# Side-chain edits at an antibody interface with a yeast TPR protein

The target is the TPR repeat-containing protein associated with Hsp90, from Saccharomyces cerevisiae.

Target sequence: SQFEKQKEQGNSLFKQGLYREAVHCYDQLITAQPQNPVGYSNKAMALIKLGEYTQAIQMCQQGLRYTSTAEHVAIRSKLQYRLELAQGAVGSVQIPVVEVDELPEGYDRS

Starting antibody Fv, numbered sequentially along each chain: VH: EVTLKESGPALVKPTQTLTLTCTFSGFSLSTTSIGVGWIRQPPGKALEWLANIDYNDEKYYNPSLKNRLTISKDTSKNQVVLTMTNMDPVDTATYYCARTRFRTFDVWGQGTMVTVSS VL: DIQMTQSPSSLSASVGDRVTITCLASEDIDDMLAWYQQKPGKAPKLLIYAADFLQSGVPSRFSGSGSGTDYTLTISSLQPEDFATYYCQQIYSGPTTFGGGTKVEIK

Every structure and every effect on binding described here is computed rather than measured.

## Charged residues and their neighbours

The first mutant carries VL D30Q. VL Asp30 lies against target Lys78 and forms salt bridges with it and Arg82. If this edit were made, binding would probably be about unchanged. Glutamine cannot be placed reliably, but the result suggests that the negative charge is dispensable.

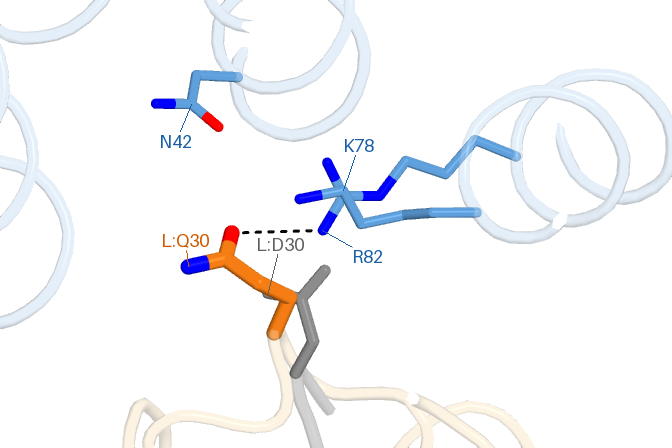
VL D30Q with target Asn42, Lys78 and Arg82; the old side chain is gray, the new one orange and the target's residues blue. Each close-up shows one of several predicted models, with close polar atoms joined by dashes; the text counts only contacts that most of the models share.

VL D52E lengthens an aspartate that pairs with target Lys49. Under this edit, the interface is predicted to weaken, though with some doubt. The glutamate's position is uncertain; since the charge is preserved, the shorter reach of aspartate may suit the salt bridge better.

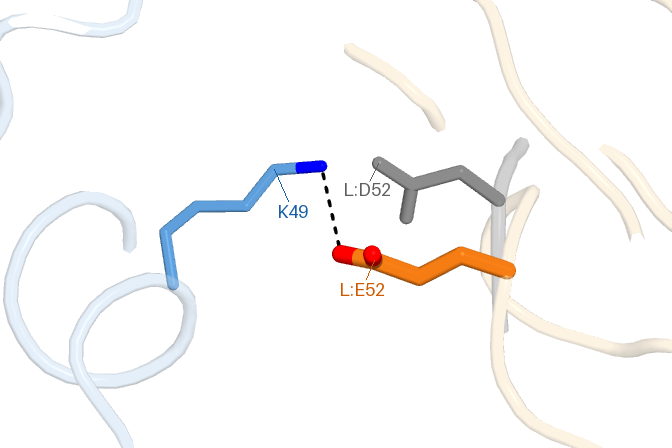
VL D52E with target Lys49.

VH R101L replaces a CDR-H3 arginine that only grazes target Gly88. Predicted binding worsens. No dependable model of the leucine emerges, and so slight an original contact does not explain the loss.

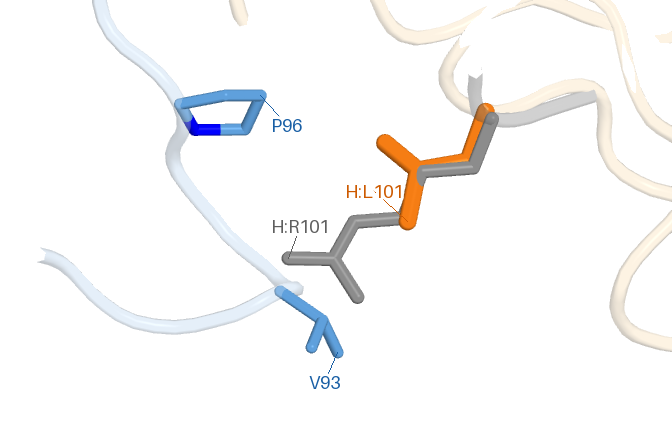
VH R101L with target Val93 and Pro96, the old binder laid onto the new pose.

VL D30V and M32W together replace the aspartate facing target Lys78 and Arg82 and a methionine resting on target Tyr81. Computed binding strength is lower than for the parent sequence, meaning the best design so far, which is still the starting Fv. Neither new residue is placed with confidence, and their effects cannot be separated.

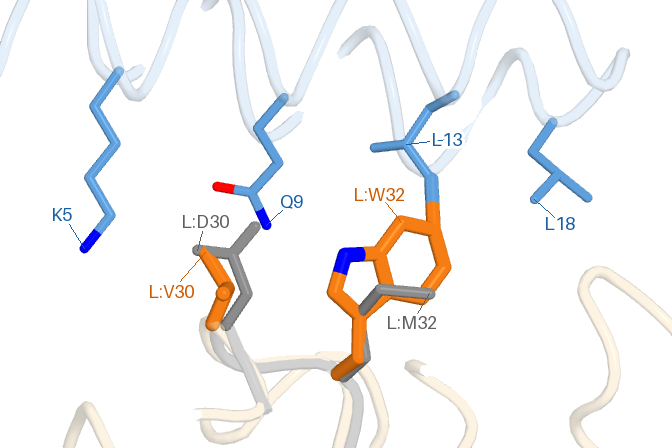
VL D30V and M32W with target Lys5, Gln9, Leu13 and Leu18, the old binder laid onto the new pose.

## The CDR3 loops

VL I91V removes one carbon from an isoleucine packed against target Tyr81. With this edit, binding would probably improve, and the mutant becomes the parent sequence. Valine only brushes the tyrosine, so the gain may come from relieved crowding around the ring.

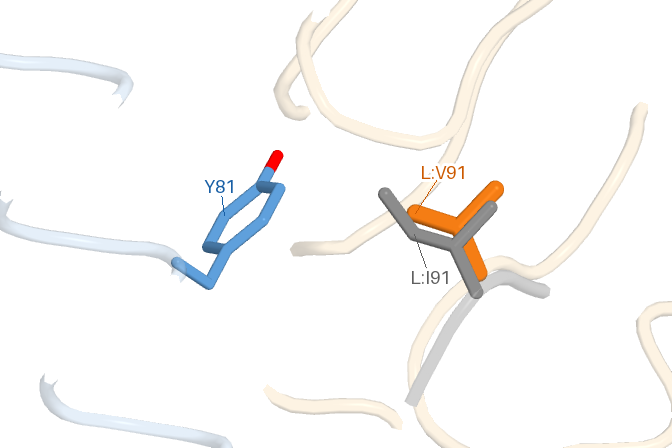
VL I91V with target Tyr81.

VH F102P replaces a phenylalanine lying across target Glu84 and Leu85. Under this edit, the interface is expected to become weaker. The new geometry is uncertain, but proline lacks the broad aromatic surface and restricts the loop's backbone, either of which could be costly.

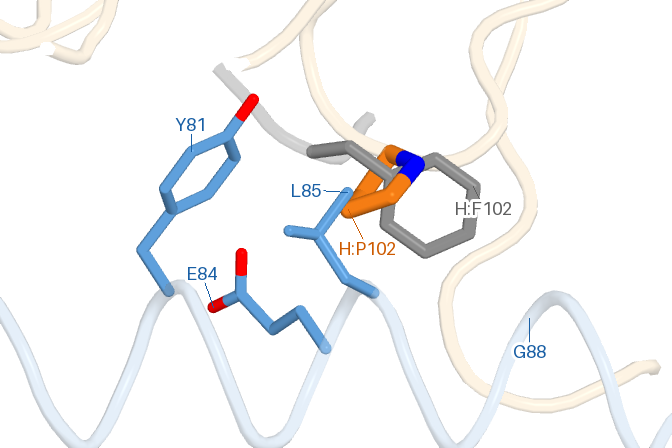
VH F102P with target Tyr81, Glu84, Leu85 and Gly88.

## The CDR1 loops

The next mutant combines VL D30E and M32W. In the parent sequence, VL Asp30 pairs with target Arg82, while VL Met32 touches target Lys78 and Tyr81. Predicted binding worsens sharply, and neither replacement has a reliable position. Tryptophan is common to both double mutants, which makes it a suspect without isolating its effect.

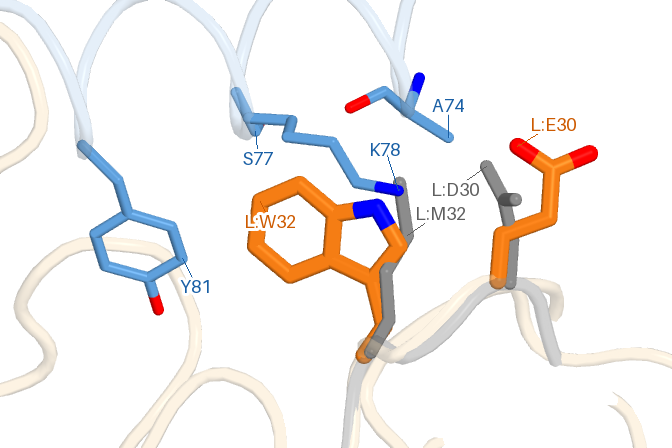
VL D30E and M32W with target Ala74, Ser77, Lys78 and Tyr81, the old binder laid onto the new pose.

VH T32F enlarges a threonine with no consistent target contact. Modelled binding strength seems level with the parent sequence, which is retained. The phenylalanine reaches target Glu84 and Gln87, but the binder shifts: VL Tyr49 gains a hydrogen bond to target Tyr107, while VL Asp31 loses its salt bridge to target Lys49. Such gains and losses may cancel.

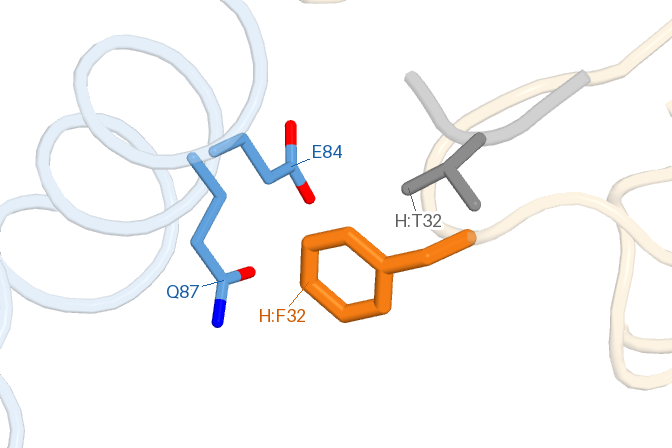
VH T32F with target Glu84 and Gln87.

## The surface around target Ile48 and Leu85

VL F53L replaces a CDR-L2 phenylalanine seated on target Ile48 and Leu85. If this edit were made, binding would probably be compromised. Leucine only skims target Lys49 and Leu85, and in the shifted complex VH Arg103 loses a hydrogen bond to target Ser77. The smaller, branched side chain seems to cover this nonpolar surface poorly.

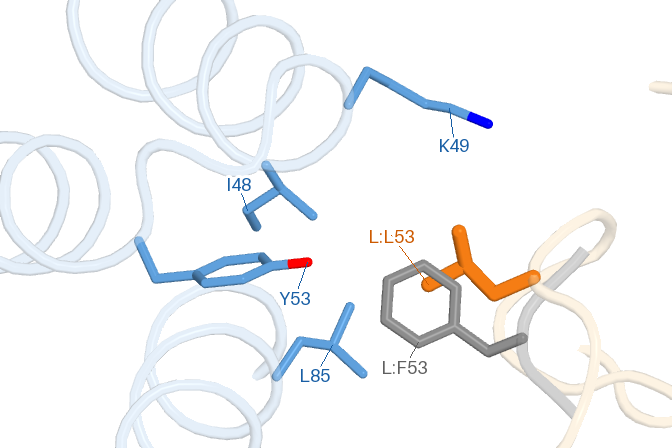
VL F53L with target Ile48, Lys49, Tyr53 and Leu85.

VL F53W replaces the same phenylalanine with tryptophan. Under this edit, the interface is predicted to become much stronger, and the edit joins VL I91V in the parent sequence. Tryptophan keeps the contacts with target Ile48 and Leu85 and adds target Tyr53 and Ala89, while VL Asp30 gains a backbone hydrogen bond with target Arg82. The wider ring probably buries more of the helical surface.

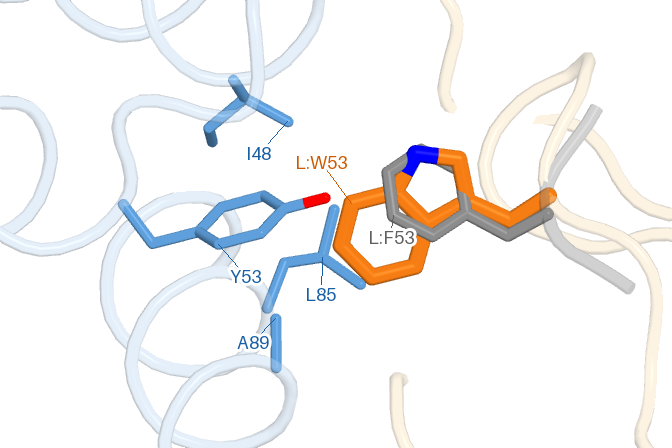
VL F53W with target Ile48, Tyr53, Leu85 and Ala89.

## CDR1 positions 31 and 32

VL M32W now alters the methionine on target Tyr81 by itself. Computed binding worsens greatly. The tryptophan cannot be positioned with confidence; its rigid bulk may not fit where a flexible methionine does, and could account for the earlier double-mutant losses.

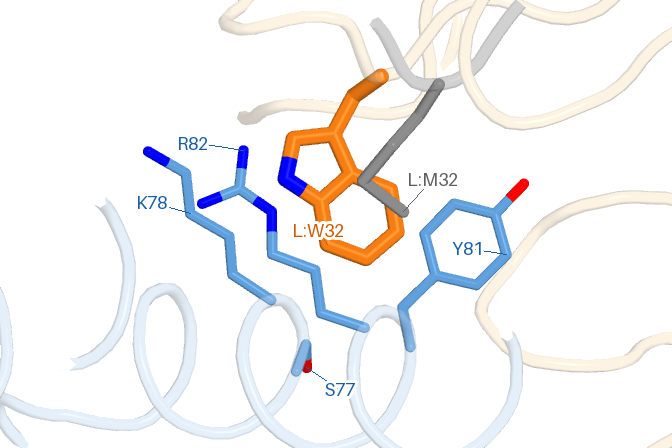
VL M32W with target Ser77, Lys78, Tyr81 and Arg82.

VH T32F returns alongside VL D31L. The threonine has no steady partner, whereas the aspartate forms a salt bridge with target Lys49. Predicted binding strength is higher than for the parent sequence, and both edits are carried forward. VL Leu31 settles on target Phe14 and Met45, and as the binder shifts, VH Phe32 and Ser33 meet target Glu84. The new hydrophobic packing may outweigh the lost salt bridge. Because VH T32F alone is neutral in an earlier parent sequence, leucine is the likelier contributor, but the two may cooperate.

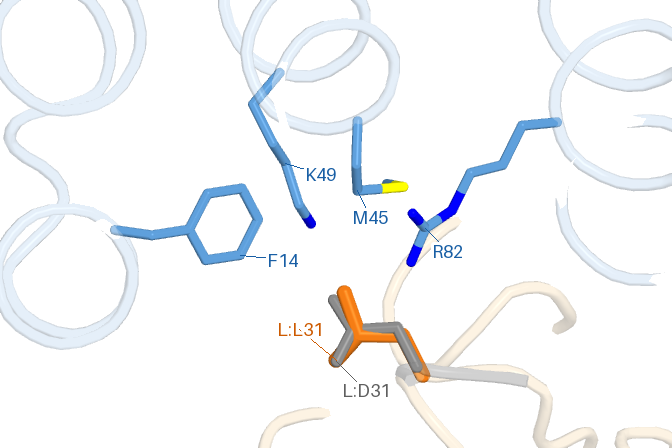
VL D31L with target Phe14, Met45, Lys49 and Arg82.

## The target's C-terminal loop

VL Q55E puts a charge on a residue in glancing contact with target Glu105. With this edit, binding would probably stay much the same, and the parent sequence stands. The glutamate finds no lasting partner, perhaps because like charges repel. The binder moves, bringing VL Asp52 to target Val97 and Val98 but parting VH Phe32 from target Glu84, an apparently even exchange.

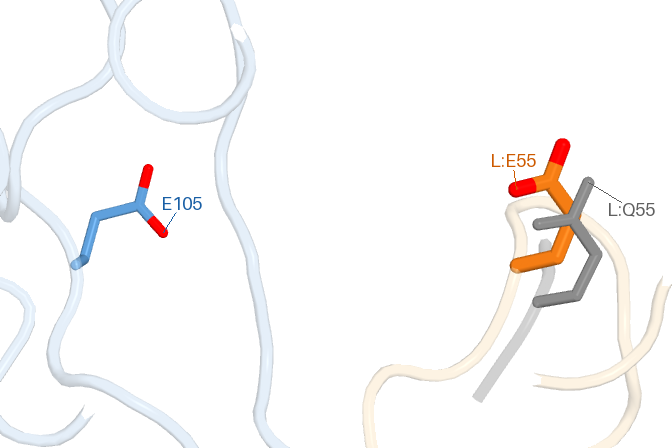
VL Q55E with target Glu105.

VH R101L is tried in the current parent sequence, where the arginine lightly touches target Pro104. Under this edit, the modelled interface again becomes weaker. Leucine makes no stable contact, and the binder shifts, with VL Trp53 leaving target Ala89. Arginine may act indirectly, through loop shape or attraction to the acidic end of the target.

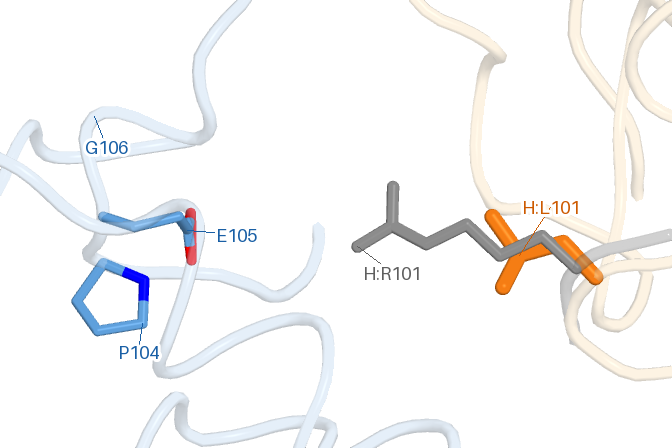
VH R101L with target Pro104, Glu105 and Gly106.

## Along the target helix from Tyr81 to Ala89

VH S33G and VL W53M are made together. The serine touches target Glu84, and the tryptophan covers target Ile48, Tyr53, Leu85, Ala89 and Arg109. Predicted binding holds, and neither edit is kept. Glycine scarcely reaches target Glu84, and methionine only grazes target Met45 and Ile48. New contacts in the shifted complex, including VH Phe32 with target Leu83 and Gln87, may compensate for the missing ring.

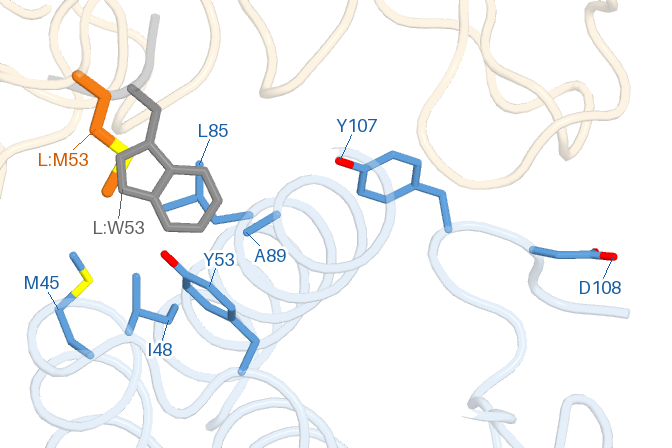
VL W53M with target Met45, Ile48, Tyr53, Leu85 and Ala89.

VL M32W is repeated in this background, where the methionine still rests on target Tyr81. Computed binding strength is far lower than for the parent sequence. Again no trustworthy arrangement emerges, consistent with limited room beside the tyrosine.

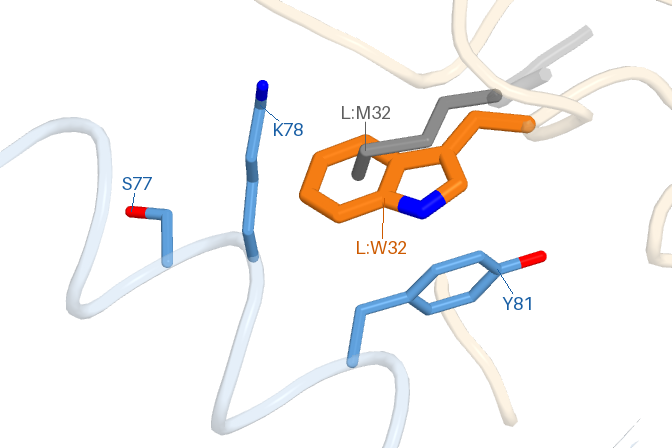
VL M32W with target Ser77, Lys78 and Tyr81.

VL Y49M replaces a framework tyrosine lying against target Leu85. If this edit were made, binding would probably be severely compromised. Methionine hardly meets that leucine, and as the binder moves, VL Ala50 and Trp53 lose contact with it too. The tyrosine ring may therefore help seat its neighbours.

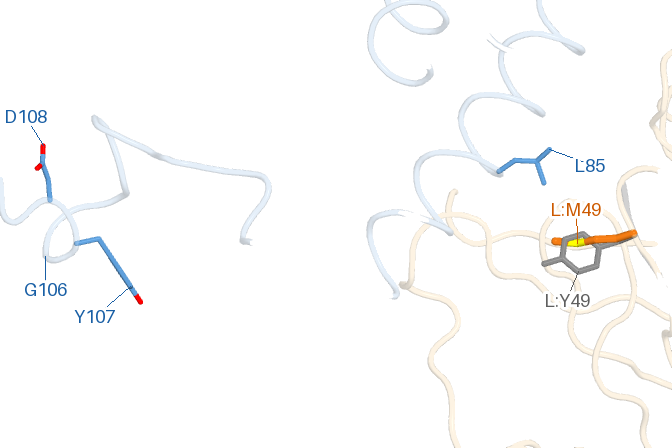
VL Y49M with target Leu85, Gly106, Tyr107 and Asp108.

VL W53F restores the starting residue in place of the tryptophan spanning target Ile48, Tyr53, Leu85, Ala89 and Arg109. Under this edit, the interface is expected to weaken. The binder shifts and phenylalanine retains only target Ile48, supporting the inference that the larger ring covers this surface better.

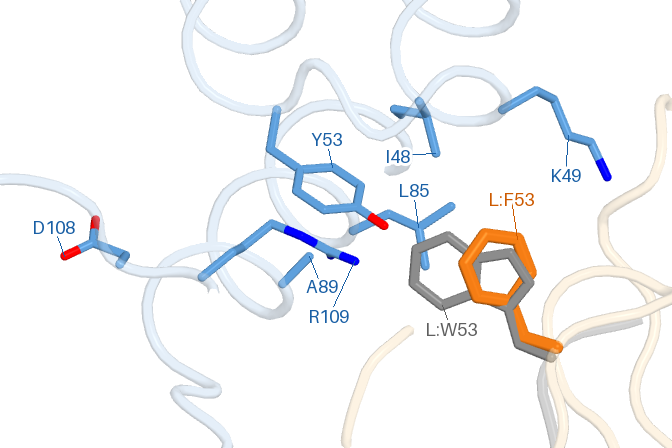
VL W53F with target Ile48, Tyr53, Leu85, Ala89 and Arg109.

## The interface as a whole

The best design carries VH T32F with VL D31L, F53W and I91V. Its interface is modelled with confidence, and it is predicted to bind far better than the starting Fv.

Final sequence: VH: EVTLKESGPALVKPTQTLTLTCTFSGFSLSTFSIGVGWIRQPPGKALEWLANIDYNDEKYYNPSLKNRLTISKDTSKNQVVLTMTNMDPVDTATYYCARTRFRTFDVWGQGTMVTVSS VL: DIQMTQSPSSLSASVGDRVTITCLASEDIDLMLAWYQQKPGKAPKLLIYAADWLQSGVPSRFSGSGSGTDYTLTISSLQPEDFATYYCQQVYSGPTTFGGGTKVEIK

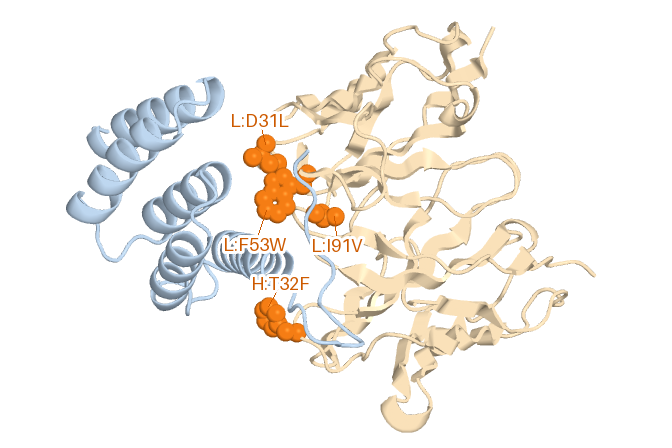
The final complex, with the target pale blue, the binder pale orange and the side chains that differ from the start as orange spheres.

The predictions favor aromatic side chains around target Leu85: phenylalanine at VH 102, tyrosine at VL 49 and tryptophan at VL 53. Around target Tyr81 they favor modest nonpolar residues, methionine at VL 32 and valine at VL 91. Leucine at VL 31, facing target Phe14 and Met45, is favored in combination with phenylalanine at VH 32, facing target Glu84.

Among charged residues, they support keeping VH Arg101 and, less firmly, VL Asp52 opposite target Lys49, while VL 30 tolerates glutamine. VH Arg103 hydrogen-bonds to target Ser77, but no mutant tests it. The predictions argue most strongly against tryptophan at VL 32 and methionine at VL 49, and also against proline at VH 102 and leucine at VH 101 or VL 53.